User: The target is a DUF1990 domain-containing protein from Mycobacteroides, possibly just one domain of it: MRPRALTYGPAGATCPGQHGWPATPSDLRRFEQTICLGRGDDIWRTAAHAVLHWEVKRRSGFRVAPDRPVSEGAEFLISFGWGRLAVHEPVRIVAVAATDTRRGFAYGTLPGHPVSGEEAFIVHRDDDGTVFLTLRSLTQPAPSGFWRTMFPALLLAQKVFRRRYLKSLLP

The starting design is an 81-residue minibinder: DDDDDDDSDARLAAAVYLYRVARLARDDEDDDDDDDDDENRRNRRRLRRIRRAIRRALRQMRRRYGDDPEVRRLLDRILRQ

In silico complex, binder last:
Amino acid sequence: MRPRALTYGPAGATCPGQHGWPATPSDLRRFEQTICLGRGDDIWRTAAHAVLHWEVKRRSGFRVAPDRPVSEGAEFLISFGWGRLAVHEPVRIVAVAATDTRRGFAYGTLPGHPVSGEEAFIVHRDDDGTVFLTLRSLTQPAPSGFWRTMFPALLLAQKVFRRRYLKSLLP
Amino acid sequence: DDDDDDDSDARLAAAVYLYRVARLARDDEDDDDDDDDDENRRNRRRLRRIRRAIRRALRQMRRRYGDDPEVRRLLDRILRQ
Repeated sequence: MRPRALTYGPAGATCPGQHGWPATPSDLRRFEQTICLGRGDDIWRTAAHAVLHWEVKRRSGFRVAPDRPVSEGAEFLISFGWGRLAVHEPVRIVAVAATDTRRGFAYGTLPGHPVSGEEAFIVHRDDDGTVFLTLRSLTQPAPSGFWRTMFPALLLAQKVFRRRYLKSLLP
Repeated sequence: DDDDDDDSDARLAAAVYLYRVARLARDDEDDDDDDDDDENRRNRRRLRRIRRAIRRALRQMRRRYGDDPEVRRLLDRILRQ
């Protein structure tokens, strides 16, 4: 079996293990936003578990298969909707962060995804125990085909879903 | 004839997806009590225009997909919203 190629590069460019992330290719749309989830070990443990189990996507209305936690290199199908009318978003995990202060991951897009790029969901905490969720993404149009022509509308959809992602782990 | 199922299914799925997304944005208006600035109001107006255009496109697609009862039933439900 030949592994499918990611539709973008370089893989891991959202750097979920790091506080900062370097500037990436100029043709990708860059996004980062952080929200406070609260303070304390219980919020940390709950959010850290939830992010690694795809809860940002699931609480935002997506289905993710298979039903298992993220692991580097694993492939998942993210879907919105049901049956023949579902939109499918094939992805691969390209980085996982699992330290005492950061728990999260990044996934990159595979062929068939409506856009091309990488998205990271990162739960992290400060020295005073305050817990945050940070989203990062790099986005460009799909490499070819019908979805490429839809890119402007997909950017608006992305803004709608980012509001949901940011609120998805609030206690 | 099912020669164009892949492209037709993708176009239909995209239209349904974007209509449902525009509904989510409309639901955000109902929950938003903050005094929004001009940028947020402009974004909501853009999304309403997109929703209306997609609704028109979905009605046209319903006429074209009328021989698949699952697709027709789903489109009828979505368009009632």

Where do they meet?

Reply: The binder's first helix lies across a hydrophobic target surface that includes Phe80, Leu85, Val87, Phe146, Trp147, Ala157, Val160 and Phe161, bordered by target Arg84, Arg163 and Arg164. All structures, and all verdicts on whether a change strengthens, weakens or maintains binding, are computed rather than measured.

User: What do D28N and D68T do to the binder?

Reply: They are predicted to be neutral, so the starting design remains the parent sequence. Binder Asp28 gives up salt bridges to target Arg163 and Arg164, and binder Asp68 its bridge to target Arg84. The new Asn28 packs against target Arg163 and makes a backbone hydrogen bond with it, which may compensate.

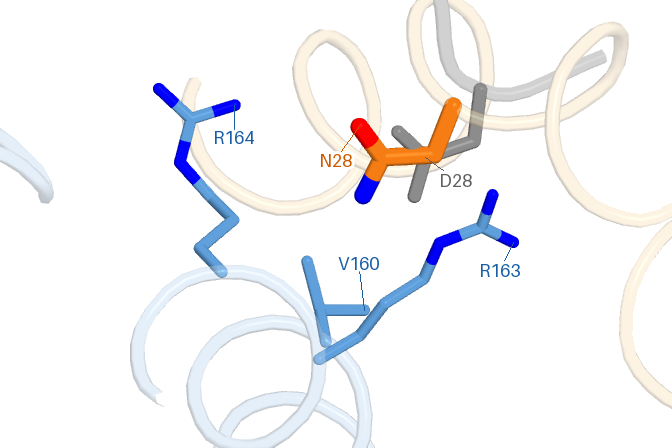
D28N is shown with the old side chain in gray, the new one in orange, and target Val160, Arg163 and Arg164 in blue. Dashes in these pictures mark polar contacts in a single prediction; the discussion ignores those that don't recur across predictions.

User: What about Y17I with L47F?

Reply: This pair is predicted to be strongly deleterious. Binder Tyr17 sits among target Phe80, Val87, Leu154, Ala157 and Phe161, while Leu47, on the second helix, meets target Leu156. The variant cannot be placed reliably; a shorter, beta-branched isoleucine may fill the tyrosine's pocket poorly.

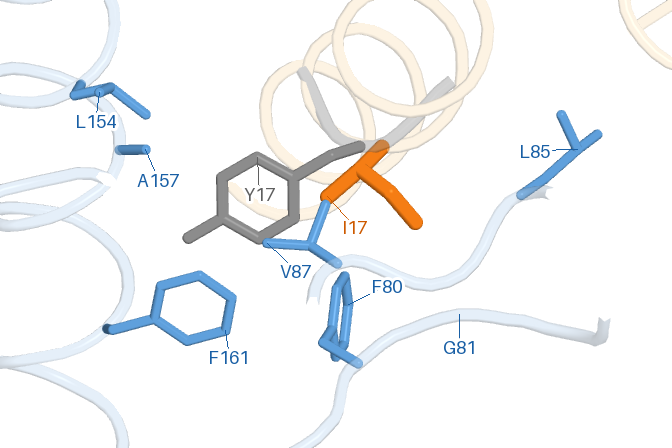
Y17I is shown among target residues including Phe80, Val87, Leu154 and Phe161.

User: And V21F with V71Q?

Reply: The prediction is strongly deleterious, with no dependable bound structure. Binder Val21 nestles against target Ala157, Val160 and Phe161, where phenylalanine may be too bulky. However, the third helix also loses Val71, which touches target Arg84, so either change could be responsible.

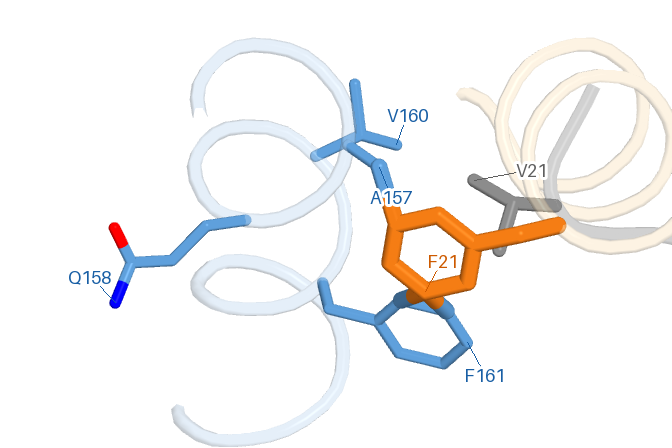
V21F appears beside target Ala157, Gln158, Val160 and Phe161.

User: How do R11Y and A25M fare?

Reply: They are predicted to be deleterious. Binder Arg11 rests on target Phe146, and binder Ala25 only grazes target Val160. The variant's placement is uncertain, so its contacts cannot explain the decline.

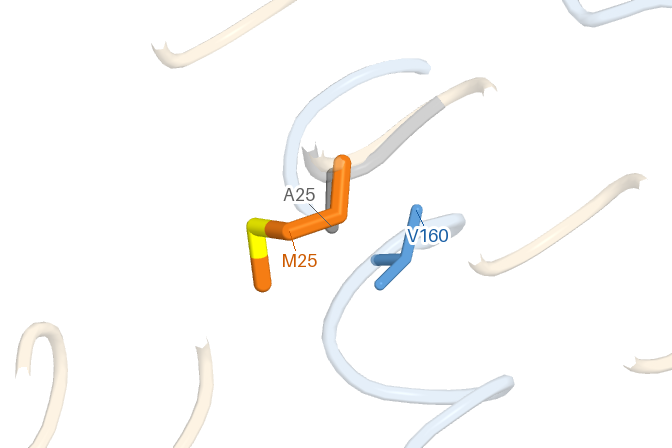
A25M is drawn next to target Val160.

User: What happens with D9L and A10L?

Reply: Together they are predicted to be beneficial, and both enter the parent sequence. Binder position 9 trades a salt bridge with target Arg84 for packing against that residue and Leu85. Binder Leu10 lies against target Phe146 and Trp147, which alanine scarcely reaches, and binder Glu70 picks up a bridge to target Arg84. Burying more nonpolar surface plausibly explains the gain.

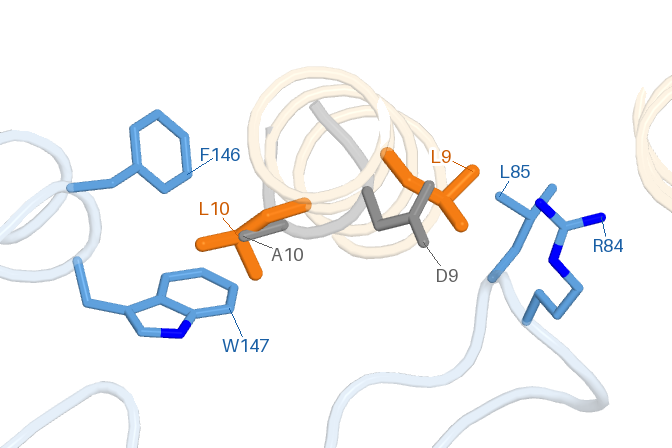
D9L and A10L are shown with target Arg84, Leu85, Phe146 and Trp147.

User: What about A14P with N43E?

Reply: This round is predicted to be strongly deleterious and yields no trustworthy complex. Binder Ala14 sits against target Phe146 and Trp147, whereas binder Asn43 merely brushes target Leu156 and Lys159. Proline lacks a backbone amide hydrogen and may distort the first helix, though its effect is not isolated.

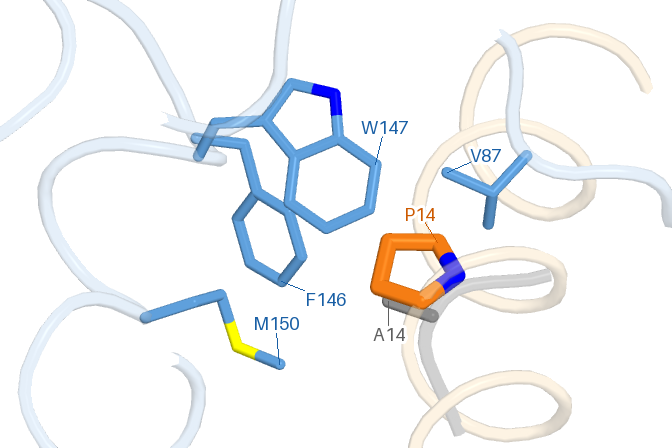
A14P appears with target Val87, Phe146, Trp147 and Met150.

User: And L24Q with E70P?

Reply: These are predicted to be deleterious. Binder Leu24 contacts target Val160, Phe161 and Arg164, but polar glutamine keeps only the arginine. Binder Pro70 loses glutamate's salt bridge and hydrogen bond to target Arg84, and binder Asp28 loses its bridge to target Arg163. Both lost packing and lost charge pairing may contribute.

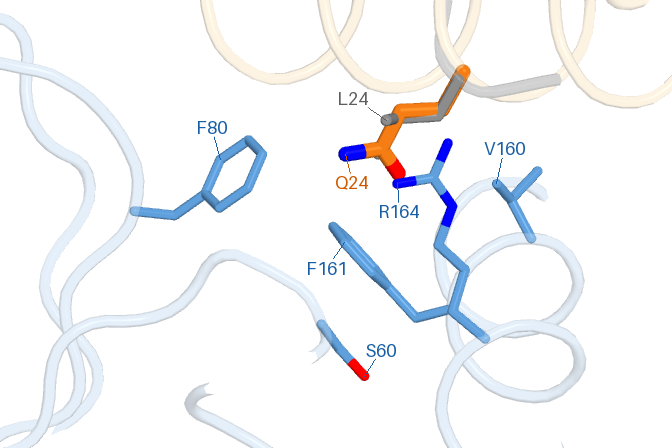
L24Q is shown near target residues including Phe80, Val160, Phe161 and Arg164.

User: How do L12M and V16S fare?

Reply: The pair is predicted to be beneficial and joins the parent sequence. Locally, little differs: binder position 12 still leans on target Leu85, and position 16 still skims it. The gain may be indirect, since binder Leu74 now reaches target Gly83, and binder Ile78 and Gln81 reach target Trp82.

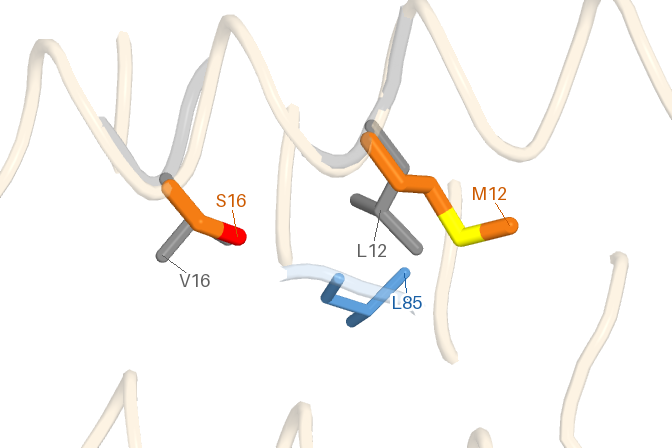
L12M and V16S are drawn with target Leu85.

User: What about N43I with L47F?

Reply: The predicted effect is neutral, so neither is kept. Neither position holds a steady contact in the current parent sequence. Binder Ile43 now meets target Lys159, and binder Phe47 meets target Leu156 and Val160, without a net gain. Tolerance of Phe47 here points toward Y17I as the earlier problem, although the backgrounds differ.

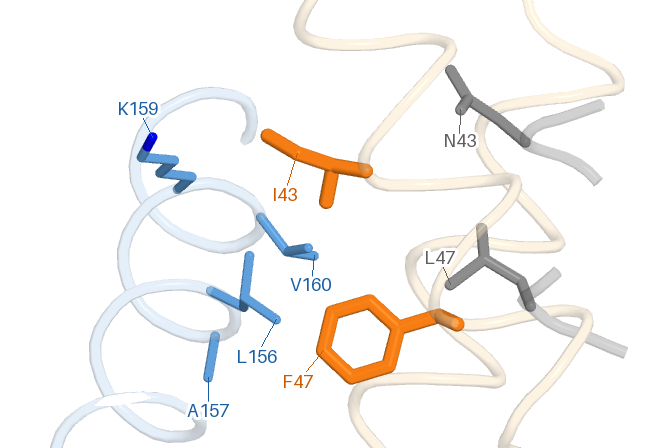
N43I and L47F appear beside target Leu156, Ala157, Lys159 and Val160.

User: And Y17K with L18N?

Reply: They are predicted to be strongly deleterious, leaving no reliable binding arrangement. Binder Tyr17 occupies its hydrophobic pocket and binder Leu18 covers target Ala153. Charged lysine and polar asparagine are probably costly to bury there.

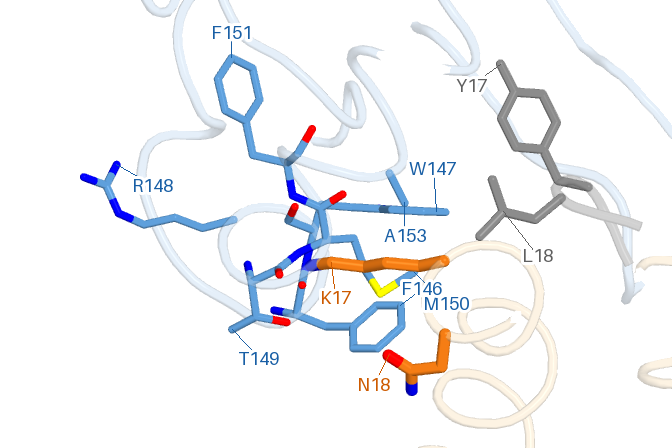
Y17K and L18N are overlaid on the parent sequence's pose, near target residues including Phe146, Trp147, Met150 and Ala153.

User: What do A13L and R20Y do?

Reply: A strongly deleterious effect is predicted. Binder Ala13 lies against target Leu85, and binder Arg20 against target Phe80 and Trp82. Leucine may overcrowd the alanine's space, but without a credible model of the variant complex, that remains conjecture.

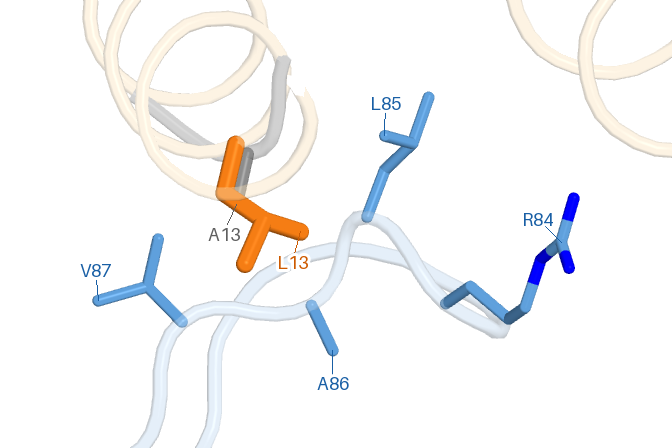
A13L is shown with target Arg84, Leu85, Ala86 and Val87.

User: How about L10Q with Y17F?

Reply: This combination is predicted to be neutral, and the parent sequence stands. Binder Gln10 keeps leucine's contacts with target Phe146 and Trp147. Binder Phe17 retains all of tyrosine's partners except target Leu154, suggesting that the hydroxyl is dispensable.

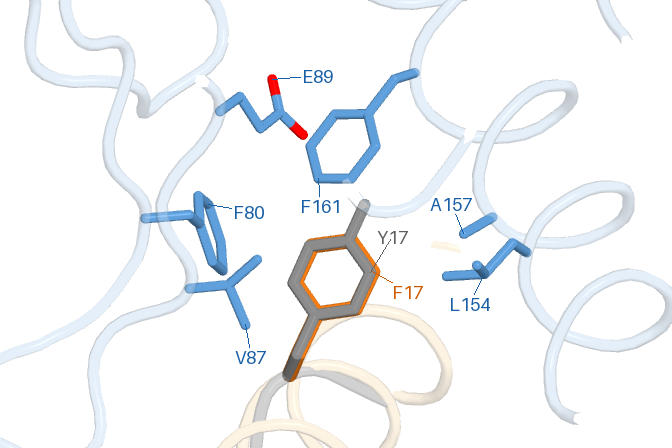
Y17F is drawn among target residues including Phe80, Val87, Ala157 and Phe161.

User: And R20L with R77W?

Reply: These are predicted to be deleterious. Binder Leu20 keeps arginine's contact with target Phe80 but misses Trp82. Binder position 77 touches that tryptophan before and after, while binder Ile78 and Gln81 lose it. Poorer coverage of target Trp82 may outweigh the added hydrophobicity.

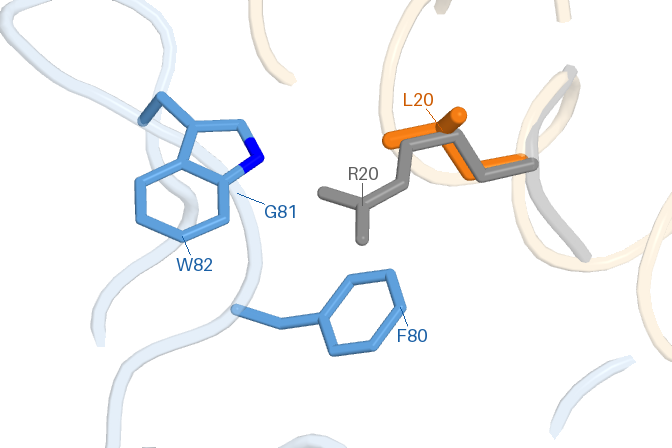
R20L appears beside target Phe80, Gly81 and Trp82.

User: What happens with D68E and L74Q?

Reply: The round is predicted to be strongly deleterious. In the binder's loop, Glu68 preserves the bridge to target Arg84. Binder Gln74 still touches target Trp82 and Leu85 but loses Gly83, while binder Met12, Glu70 and Gln81 each lose an interaction. A polar amide replacing leucine may unsettle this nonpolar cluster.

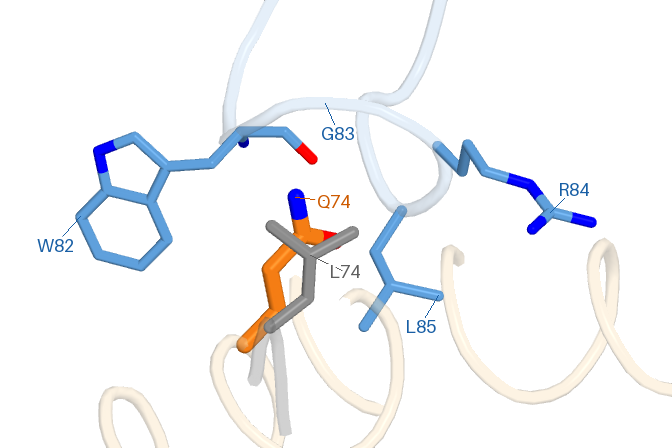
L74Q is shown with target Trp82, Gly83, Arg84 and Leu85.

User: What about R11V with Y17F?

Reply: They are predicted to be beneficial, and the parent sequence takes both. Binder Val11 keeps arginine's contact with target Phe146, and binder Phe17 keeps tyrosine's pocket partners. Binder Ile50 gains target Leu156 and Lys159, although binder Asp68 loses its bridge to target Arg84. Since Y17F is neutral alongside L10Q, valine may be the helpful change, but neither is tested alone.

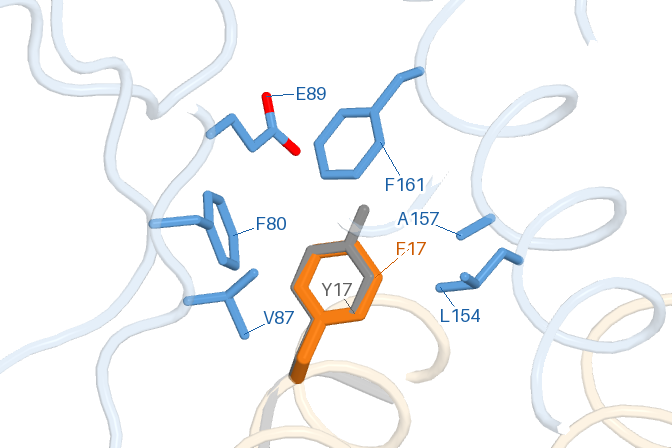
Y17F appears with target residues including Phe80, Val87, Leu154 and Phe161.

User: And F17M with D28E?

Reply: The prediction is neutral, so neither carries forward. Binder Met17 holds target Phe80 and Val87 but loses Leu154, Ala157 and Phe161. The longer binder Glu28 keeps the bridges to target Arg163 and Arg164 and adds Lys167, possibly offsetting the lost packing.

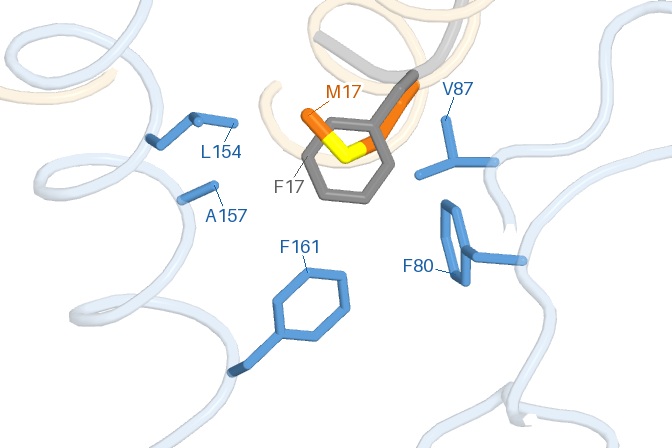
F17M is drawn with target Phe80, Val87, Leu154, Ala157 and Phe161.

User: Which design comes out best overall?

Reply: The one carrying D9L, A10L, R11V, L12M, V16S and Y17F is predicted to be far better than the start: DDDDDDDSLLVMAAASFLYRVARLARDDEDDDDDDDDDENRRNRRRLRRIRRAIRRALRQMRRRYGDDPEVRRLLDRILRQ

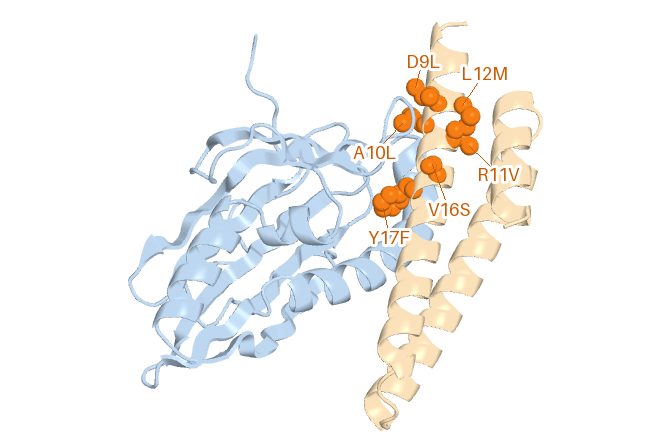
The whole final complex shows the target in pale blue and the binder in pale orange, with side chains that differ from the start as orange spheres.

User: What does this target want from a binder?

Reply: The predictions favor a largely hydrophobic face on the first helix, though paired changes make individual preferences tentative. Binder Phe17 fills the pocket around target Phe80, Val87 and Phe161; tyrosine also fits, and methionine is tolerated alongside Glu28. Binder Leu9 covers target Arg84, binder Leu10 and Val11 cover target Phe146, and binder Leu18, Val21 and Leu24 follow the target helix from Ala153 to Arg164.

They also favor keeping the binder's small Ala13 and Ala14, long Arg20 and nonpolar Leu74, along with the Met12 and Ser16 pair. Acidic residues at binder positions 28 and 70 complement the target's bordering arginines, although some salt bridges appear expendable. The predictions argue against proline within the first helix, extra bulk at 13 or 21, isoleucine or lysine at 17, and polar replacements for the leucines at 18, 24 and 74.